# Reshaping an antibody against the phosphomevalonate dehydratase small subunit

Let's begin on the surface our antibody covered: a largely helical patch, with exposed tyrosines and small hydrophobic side chains, bordered by loops and a few charges. It belongs to the small subunit of an archaeal phosphomevalonate dehydratase.

Our target: MKHIQLKGRTISKGQVEGEAIVSHKPISFLGGVNDDGIIIDKENELYGKSIKDKIFVFPTGKGSTVGSYVIYALAKKGILKGIINSQCEVIVATGAILGKIPLVDNIDISKINNGDRVIINGDNGTIKLFKEE

Our starting Fv: VH: QVQLVESGGNVVQPGRSLRLSCTASGFTIKGSYMHWVRQAPDKGLEWVAIITRNAGFGFYADSVKGRFTISRDNSKDTLYLQMNSLRAEDTAVYYCAKHRVNVEDDDYLDVWGQGTTVTVSS VL: DIQMTQSPSTLSASVGDRVTITCRASQSVSDVLAWYQQKPGKAPKLLIYKASTLQSGVPSRFSGSGSGTEFTLTISGLQPDDFATYYCQQHYLYLTFGQGTKVEIK

Folding the sequences together gives this model.
Amino acid sequence: MKHIQLKGRTISKGQVEGEAIVSHKPISFLGGVNDDGIIIDKENELYGKSIKDKIFVFPTGKGSTVGSYVIYALAKKGILKGIINSQCEVIVATGAILGKIPLVDNIDISKINNGDRVIINGDNGTIKLFKEE
Amino acid sequence: QVQLVESGGNVVQPGRSLRLSCTASGFTIKGSYMHWVRQAPDKGLEWVAIITRNAGFGFYADSVKGRFTISRDNSKDTLYLQMNSLRAEDTAVYYCAKHRVNVEDDDYLDVWGQGTTVTVSS
Amino acid sequence: DIQMTQSPSTLSASVGDRVTITCRASQSVSDVLAWYQQKPGKAPKLLIYKASTLQSGVPSRFSGSGSGTEFTLTISGLQPDDFATYYCQQHYLYLTFGQGTKVEIK
Repeated sequence: MKHIQLKGRTISKGQVEGEAIVSHKPISFLGGVNDDGIIIDKENELYGKSIKDKIFVFPTGKGSTVGSYVIYALAKKGILKGIINSQCEVIVATGAILGKIPLVDNIDISKINNGDRVIINGDNGTIKLFKEE
Repeated sequence: QVQLVESGGNVVQPGRSLRLSCTASGFTIKGSYMHWVRQAPDKGLEWVAIITRNAGFGFYADSVKGRFTISRDNSKDTLYLQMNSLRAEDTAVYYCAKHRVNVEDDDYLDVWGQGTTVTVSS
Repeated sequence: DIQMTQSPSTLSASVGDRVTITCRASQSVSDVLAWYQQKPGKAPKLLIYKASTLQSGVPSRFSGSGSGTEFTLTISGLQPDDFATYYCQQHYLYLTFGQGTKVEIK
């Protein structure tokens, strides 16, 4: 077992651990994620996959403030538990803060693969990655 | 034809309550985020409230928070606004509007009703 | 809140004129901005979204530009049907409308 620590910026406090699910494309929460946490954007490499019980890793959000309310609703349903971004935009930040979802940005997400076990420490802005050998 | 029709507007005294309805035809509201937007006489547009899909959570402008409640009945394709403790500044035409859902397009209100008029005066 | 300020508040123009309406945001809204047209007694109608993308069915004489904090709506070759009030709206952080610009044809 091998681990790497990444340092970023805290957007929303809290600590969480989970398996990473990684999109390399921007995420629209309104049009690209349904109420059950399934990716419904057919152009996304994660199409048909679930973010439930996973740490959602993506470069940035897109869309409007309604995406903040989608994130809030997913958080209140226990579907979305943590976010890692390259550069968090205000919509995702607002939703994560309202929903109390740990979020760290300024992370080189190319170092995170689908299935990696990750720990978000939103209290000090660090990410621990655990790689399979 | 896609359409939203509001009803329930009336003339009432301050402190009273009204319930507005907005019924959809030509589409189902189940998959859509829905809004109320109002416009006071000779004034601009003011966002009032949004409700998430599936009778989820309502969010409100500060001017109405605690007094207004947005709700939906997806089986009737109907959106509601319960307005309590009405004030003179709540006098407006109230529009319901559908939020467009698309991965590539930014959010905007693509279907609007014709509005229902609420007048609050003593 | 992000404040949206339109200018001018009212403008008068003749048929065939090129008119420009400006919308300024108090902080960046990226390109998450829409323009609506509203005629007396009618609901608003979407013209432009994503700052510059023309909604289907809207005449090509309408165009939008800008990003960040400064946006413009341009009508090239003003027609009698274009007298109305125009609103910008940002969706970047919450939802706010500009105060409106009334275009009078004369």

The structures here were predicted, and every shift in binding came from a computational assessment of them, not from measurement.

Binder residues carry HC or LC, for heavy or light chain, and unprefixed residues are the target's. Numbering is sequential along each chain. Each candidate was built on the best design so far, the baseline.

## 1. HC R53Y, HC F57I, HC F59E and HC V103H

After these changes, the binder was predicted to hold the target far more loosely than the baseline did. HC R53 had formed a salt bridge with D35, while HC F57 and HC F59 together covered Y69, Y72, A73 and K76. Losing that charge and both rings plausibly hurt, but the new complex could not be placed reliably.

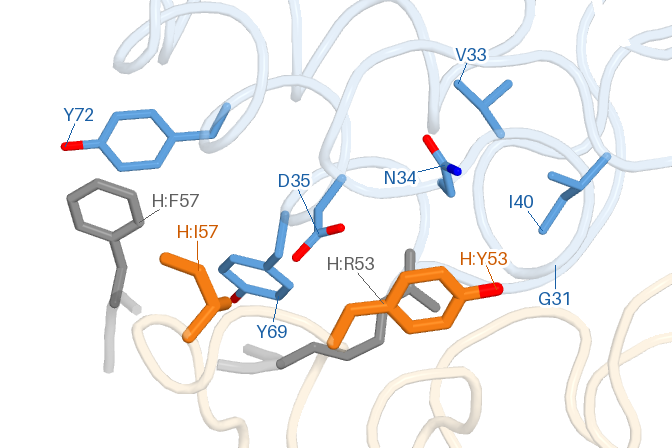
HC R53Y and HC F57I near D35, Y69 and Y72, with old side chains gray, new ones orange and target residues blue. Here and below, any dashes link polar atoms that lie close in one sampled model; the discussion ignores those that don't recur across predictions.

## 2. HC F57Y, HC V101I and HC V103P

Modelled binding after these changes was weaker. HC F57 had rested against the helix, HC V101 against L30, and HC V103 against G31 and D41. Proline may have constrained CDR-H3, though with the pose uncertain, no single change could be blamed.

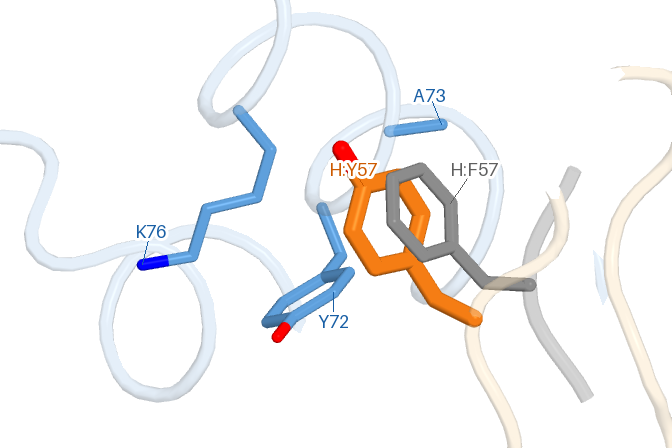
HC F57Y beside Y72, A73 and K76.

## 3. HC Y33K and HC N102R

Predicted affinity for this candidate went down sharply. HC Y33 had lain against L30, V66 and V70, whereas HC N102 only grazed the target. No dependable pose emerged, but that hydrophobic cluster seemed a poor home for a lysine's charge.

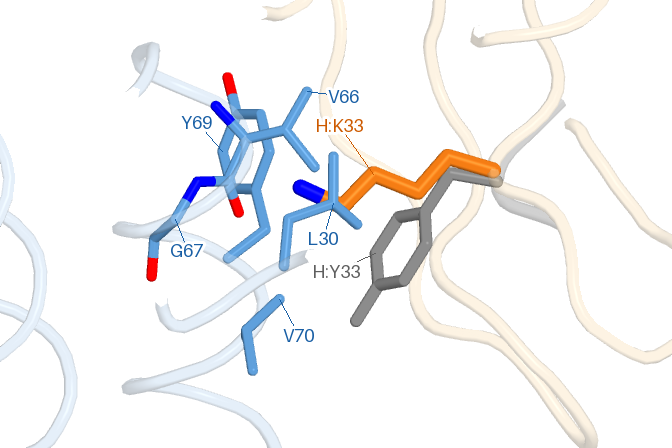
HC Y33K, laid onto the earlier design's pose, near L30, V66 and V70.

## 4. HC Y33R and HC V103S

This candidate's computed binding fell far short of the baseline's. Again a positive charge replaced the ring facing L30, V66 and V70, and again the pose was uncertain. The repetition suggested a cost for burying charge there, although neither candidate isolated it.

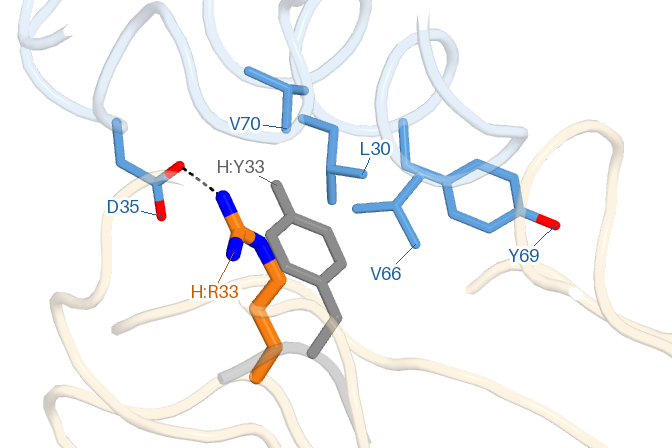
HC Y33R with L30, D35, V66 and V70.

## 5. HC A55E, HC D107E and LC H91L

Introducing these changes raised predicted binding. Where HC A55 had made no steady contact, glutamate reached A73 and formed a salt bridge with K77, perhaps outweighing repulsion from nearby D35. HC E107 kept the hydrogen bond to S64, and LC L91 retained a backbone hydrogen bond with T65. All three changes entered the baseline.

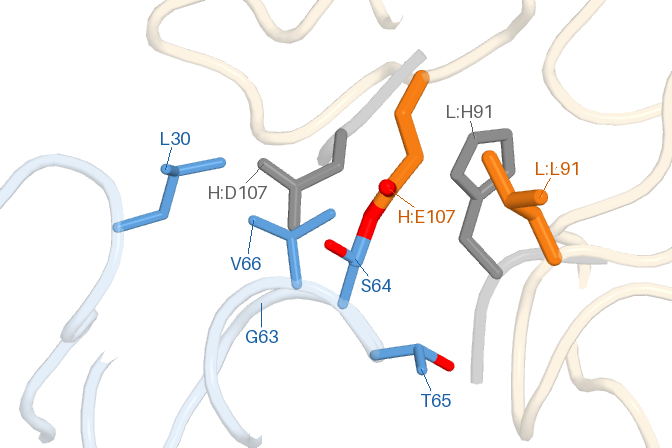
HC D107E and LC H91L around S64, T65 and V66.

## 6. HC R53K, HC F57I and LC L91S

With these changes, the binder's modelled grip was much looser than the baseline's. HC R53 had paired with D35, and HC F57 had covered Y72, A73 and K76. Lysine preserved the charge and isoleucine the hydrophobicity, so shape may have mattered, but no trustworthy pose was available to check.

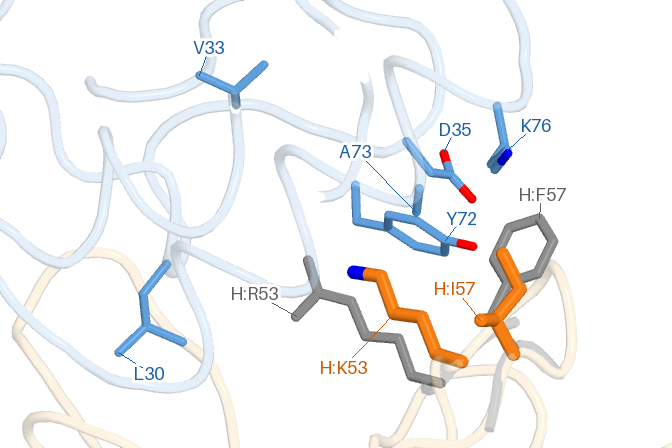
HC F57I and HC R53K near D35, Y72 and K76.

## 7. HC T52A, HC F57S, HC F59L and LC L93I

Binding after these changes was predicted to be far weaker. Backbone hydrogen bonds appeared with Y69 and T65, and HC L59 still touched Y69 and Y72. However, HC S57 gave up the ring's contacts with Y72, A73 and K76, a loss the new bonds apparently could not repay.

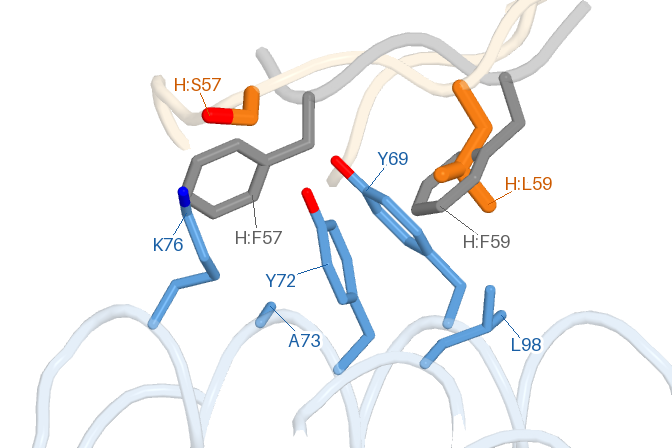
HC F57S and HC F59L beside Y69, Y72 and K76.

## 8. HC I50T, HC R53S, HC N54D and HC V101Y

Computed affinity for this candidate dropped steeply. HC R53 and HC N54 had both engaged D35; now the positive partner was gone and its neighbour was acidic, which probably invited repulsion. The contacts of HC I50 with Y69 and HC V101 with L30 were also at stake, but the new arrangement remained unresolved.

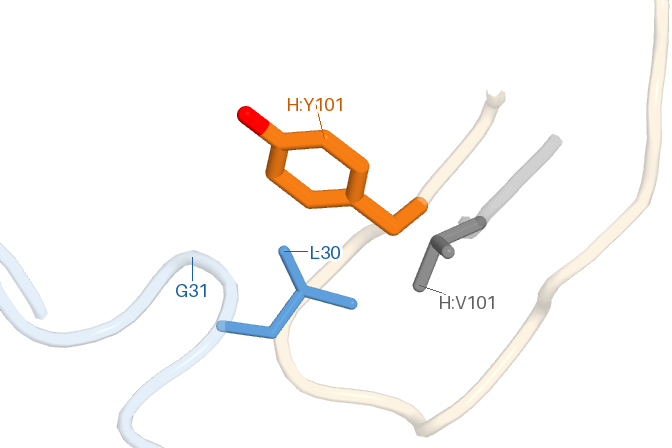
HC V101Y next to L30 and G31.

## 9. HC F57M, HC F59I, LC L91V and LC Y92F

In predicted binding, this candidate greatly underperformed the baseline. Both HC replacements touched the same residues as before, and LC F92 added contacts with T65, Y69 and T94. Yet the pose shifted, and HC E55 lost its salt bridge with K77. That loss, or a poorer fit without the HC rings, could explain the decline.

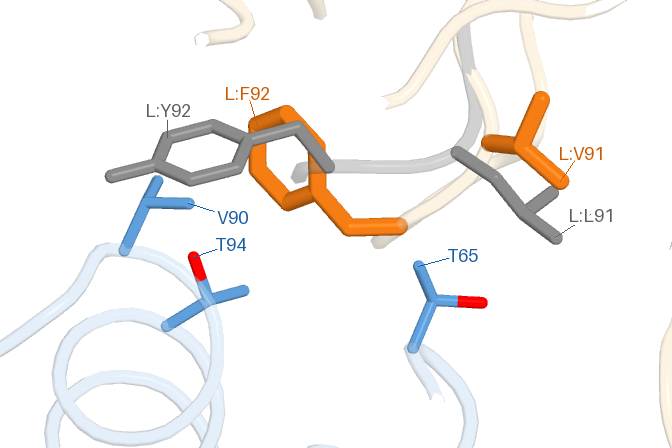
LC Y92F and LC L91V near T65, V90 and T94, with the old binder laid onto the new pose.

## 10. HC Y33L, HC E55Y, HC E107H and LC L93N

Introducing these changes lowered modelled binding dramatically. They removed the ring against V66, the acid paired with K77 and the acid bonded to S64. Any of those losses could have mattered, and the pose was too uncertain to say more.

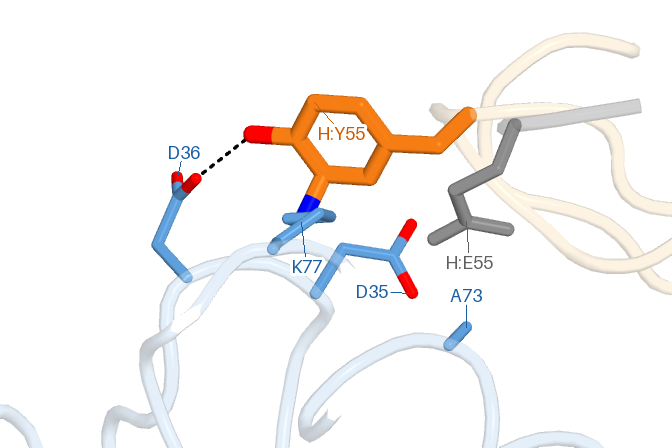
HC E55Y near D35, A73 and K77.

## 11. HC D105G and LC V32Y

After this pair, the binder was expected to hold on more tightly than the baseline. LC V32 had lacked steady contact in the baseline; the longer tyrosine lay against G63 and S64 and hydrogen-bonded to the G63 backbone. HC G105 let go of G63, so the tyrosine may have taken over as a better partner for that loop. Both changes carried forward.

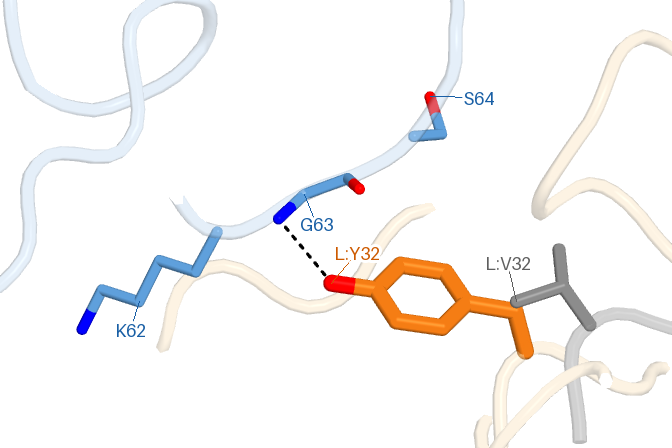
LC V32Y beside K62, G63 and S64.

## 12. HC F59P, LC Y32L, LC L91I and LC Y92K

Computed binding after these changes was much weaker. LC K92 gained a salt bridge with E89 but left I91. LC L32 lost the hydrogen bond to G63, HC P59 lost Y72, and HC I50 came away from V66 and Y69. The new charge pair seemingly could not offset so much lost packing.

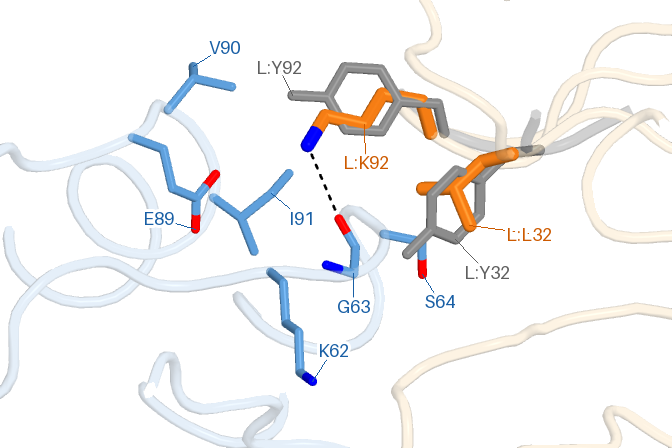
LC Y92K and LC Y32L near G63, E89 and I91.

## 13. HC F57Y, HC G105L, LC D31S and LC L95F

Predicted affinity for this candidate went up. HC Y57 preserved the ring's contacts along the helix, and LC S31 stayed out of the interface. Meanwhile HC L105 reached G31, and LC F95 met T65 and Y69, where their predecessors had no steady contact. That added coverage probably helped, and all four changes joined the baseline.

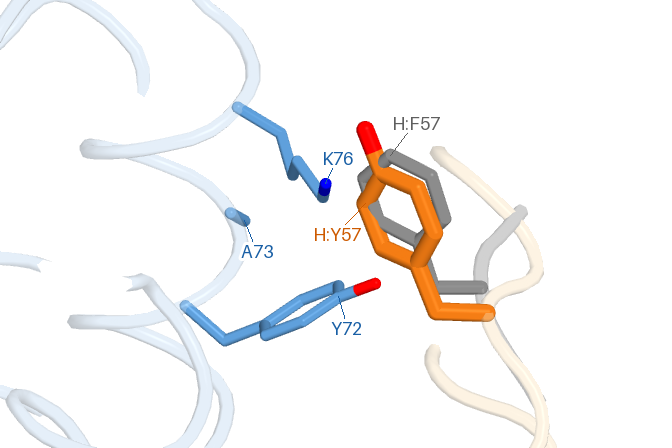
HC F57Y alongside Y72, A73 and K76.

## 14. HC Y33F, HC E55R, LC Y92N and LC F95W

This candidate's modelled binding trailed the baseline's. HC F33 added V70 and LC W95 added V66, but HC R55 lost the K77 salt bridge. LC N92 kept its backbone bond with T65 while leaving V90 and I91. Those losses presumably outweighed the gains.

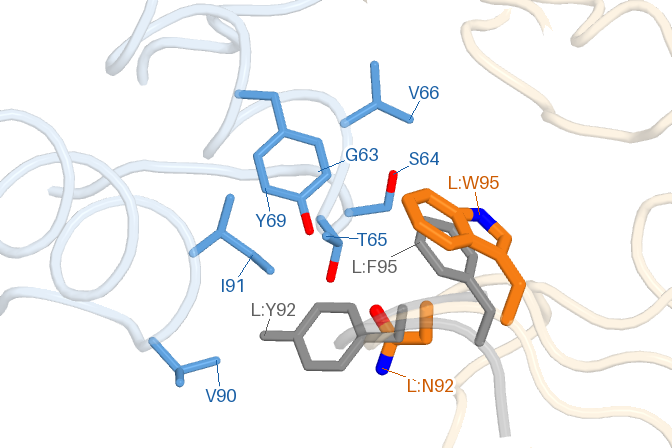
LC Y92N and LC F95W among T65, Y69, V90 and I91.

## 15. HC I29V, HC V101I, HC L109M and LC Y94L

Introducing these changes raised expected binding. LC Y94 had only brushed the target, whereas LC L94 made a backbone hydrogen bond with T65, and LC Y92 gained one too. HC I101 still touched L30; HC V29 and HC M109 made no steady contact. A better-seated CDR-L3 was one possible explanation, and all four changes stayed.

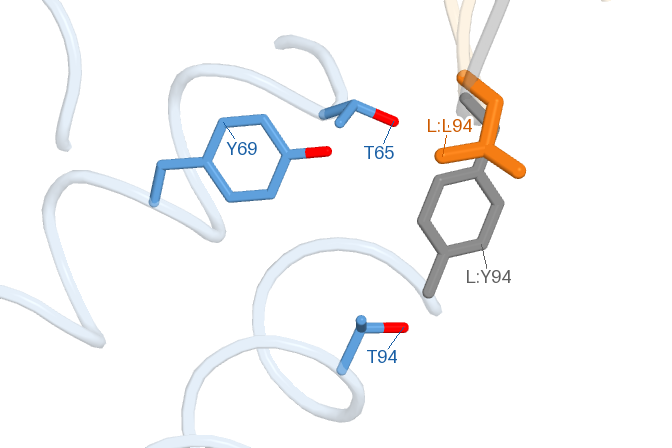
LC Y94L near T65, Y69 and T94.

## What the predictions favored

Candidate 15 was the best overall, combining the changes from candidates 5, 11 and 13 with its own. Its interface was confidently modelled, and its predicted binding far exceeded the start's.

Our final Fv: VH: QVQLVESGGNVVQPGRSLRLSCTASGFTVKGSYMHWVRQAPDKGLEWVAIITRNEGYGFYADSVKGRFTISRDNSKDTLYLQMNSLRAEDTAVYYCAKHRINVELDEYMDVWGQGTTVTVSS VL: DIQMTQSPSTLSASVGDRVTITCRASQSVSSYLAWYQQKPGKAPKLLIYKASTLQSGVPSRFSGSGSGTEFTLTISGLQPDDFATYYCQQLYLLFTFGQGTKVEIK

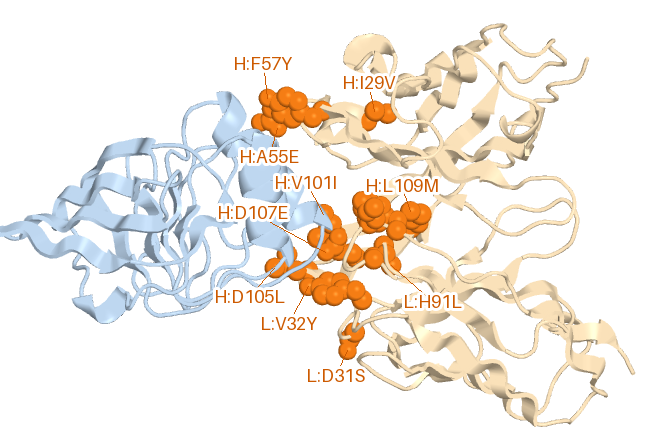
The whole final complex, with the target pale blue, the binder pale orange and side chains that differ from the start as orange spheres.

So what did this target want? Changes always came in groups, so these lessons are inferences. The predictions favored aromatic rings along the helix: HC Y33 on V66, phenylalanine or tyrosine at HC 57 on Y72, HC F59 across Y69 and Y72, and LC F95 on T65 and Y69. Aliphatic side chains suited HC 50 against Y69, and HC 101 and HC 105 against L30 and G31.

Around that core, they favored HC N54 for D35, glutamate at HC 55 for K77, and an acid at HC 107 for S64. Tyrosines served at LC 32, against G63 and S64, and at LC 92, against V90 and I91, while the CDR-L3 backbone held T65.

They disfavored candidates that put positive charge at HC 33, gave up the K77 salt bridge, replaced HC R53 or LC Y92, or took the ring from HC 57 or HC 59.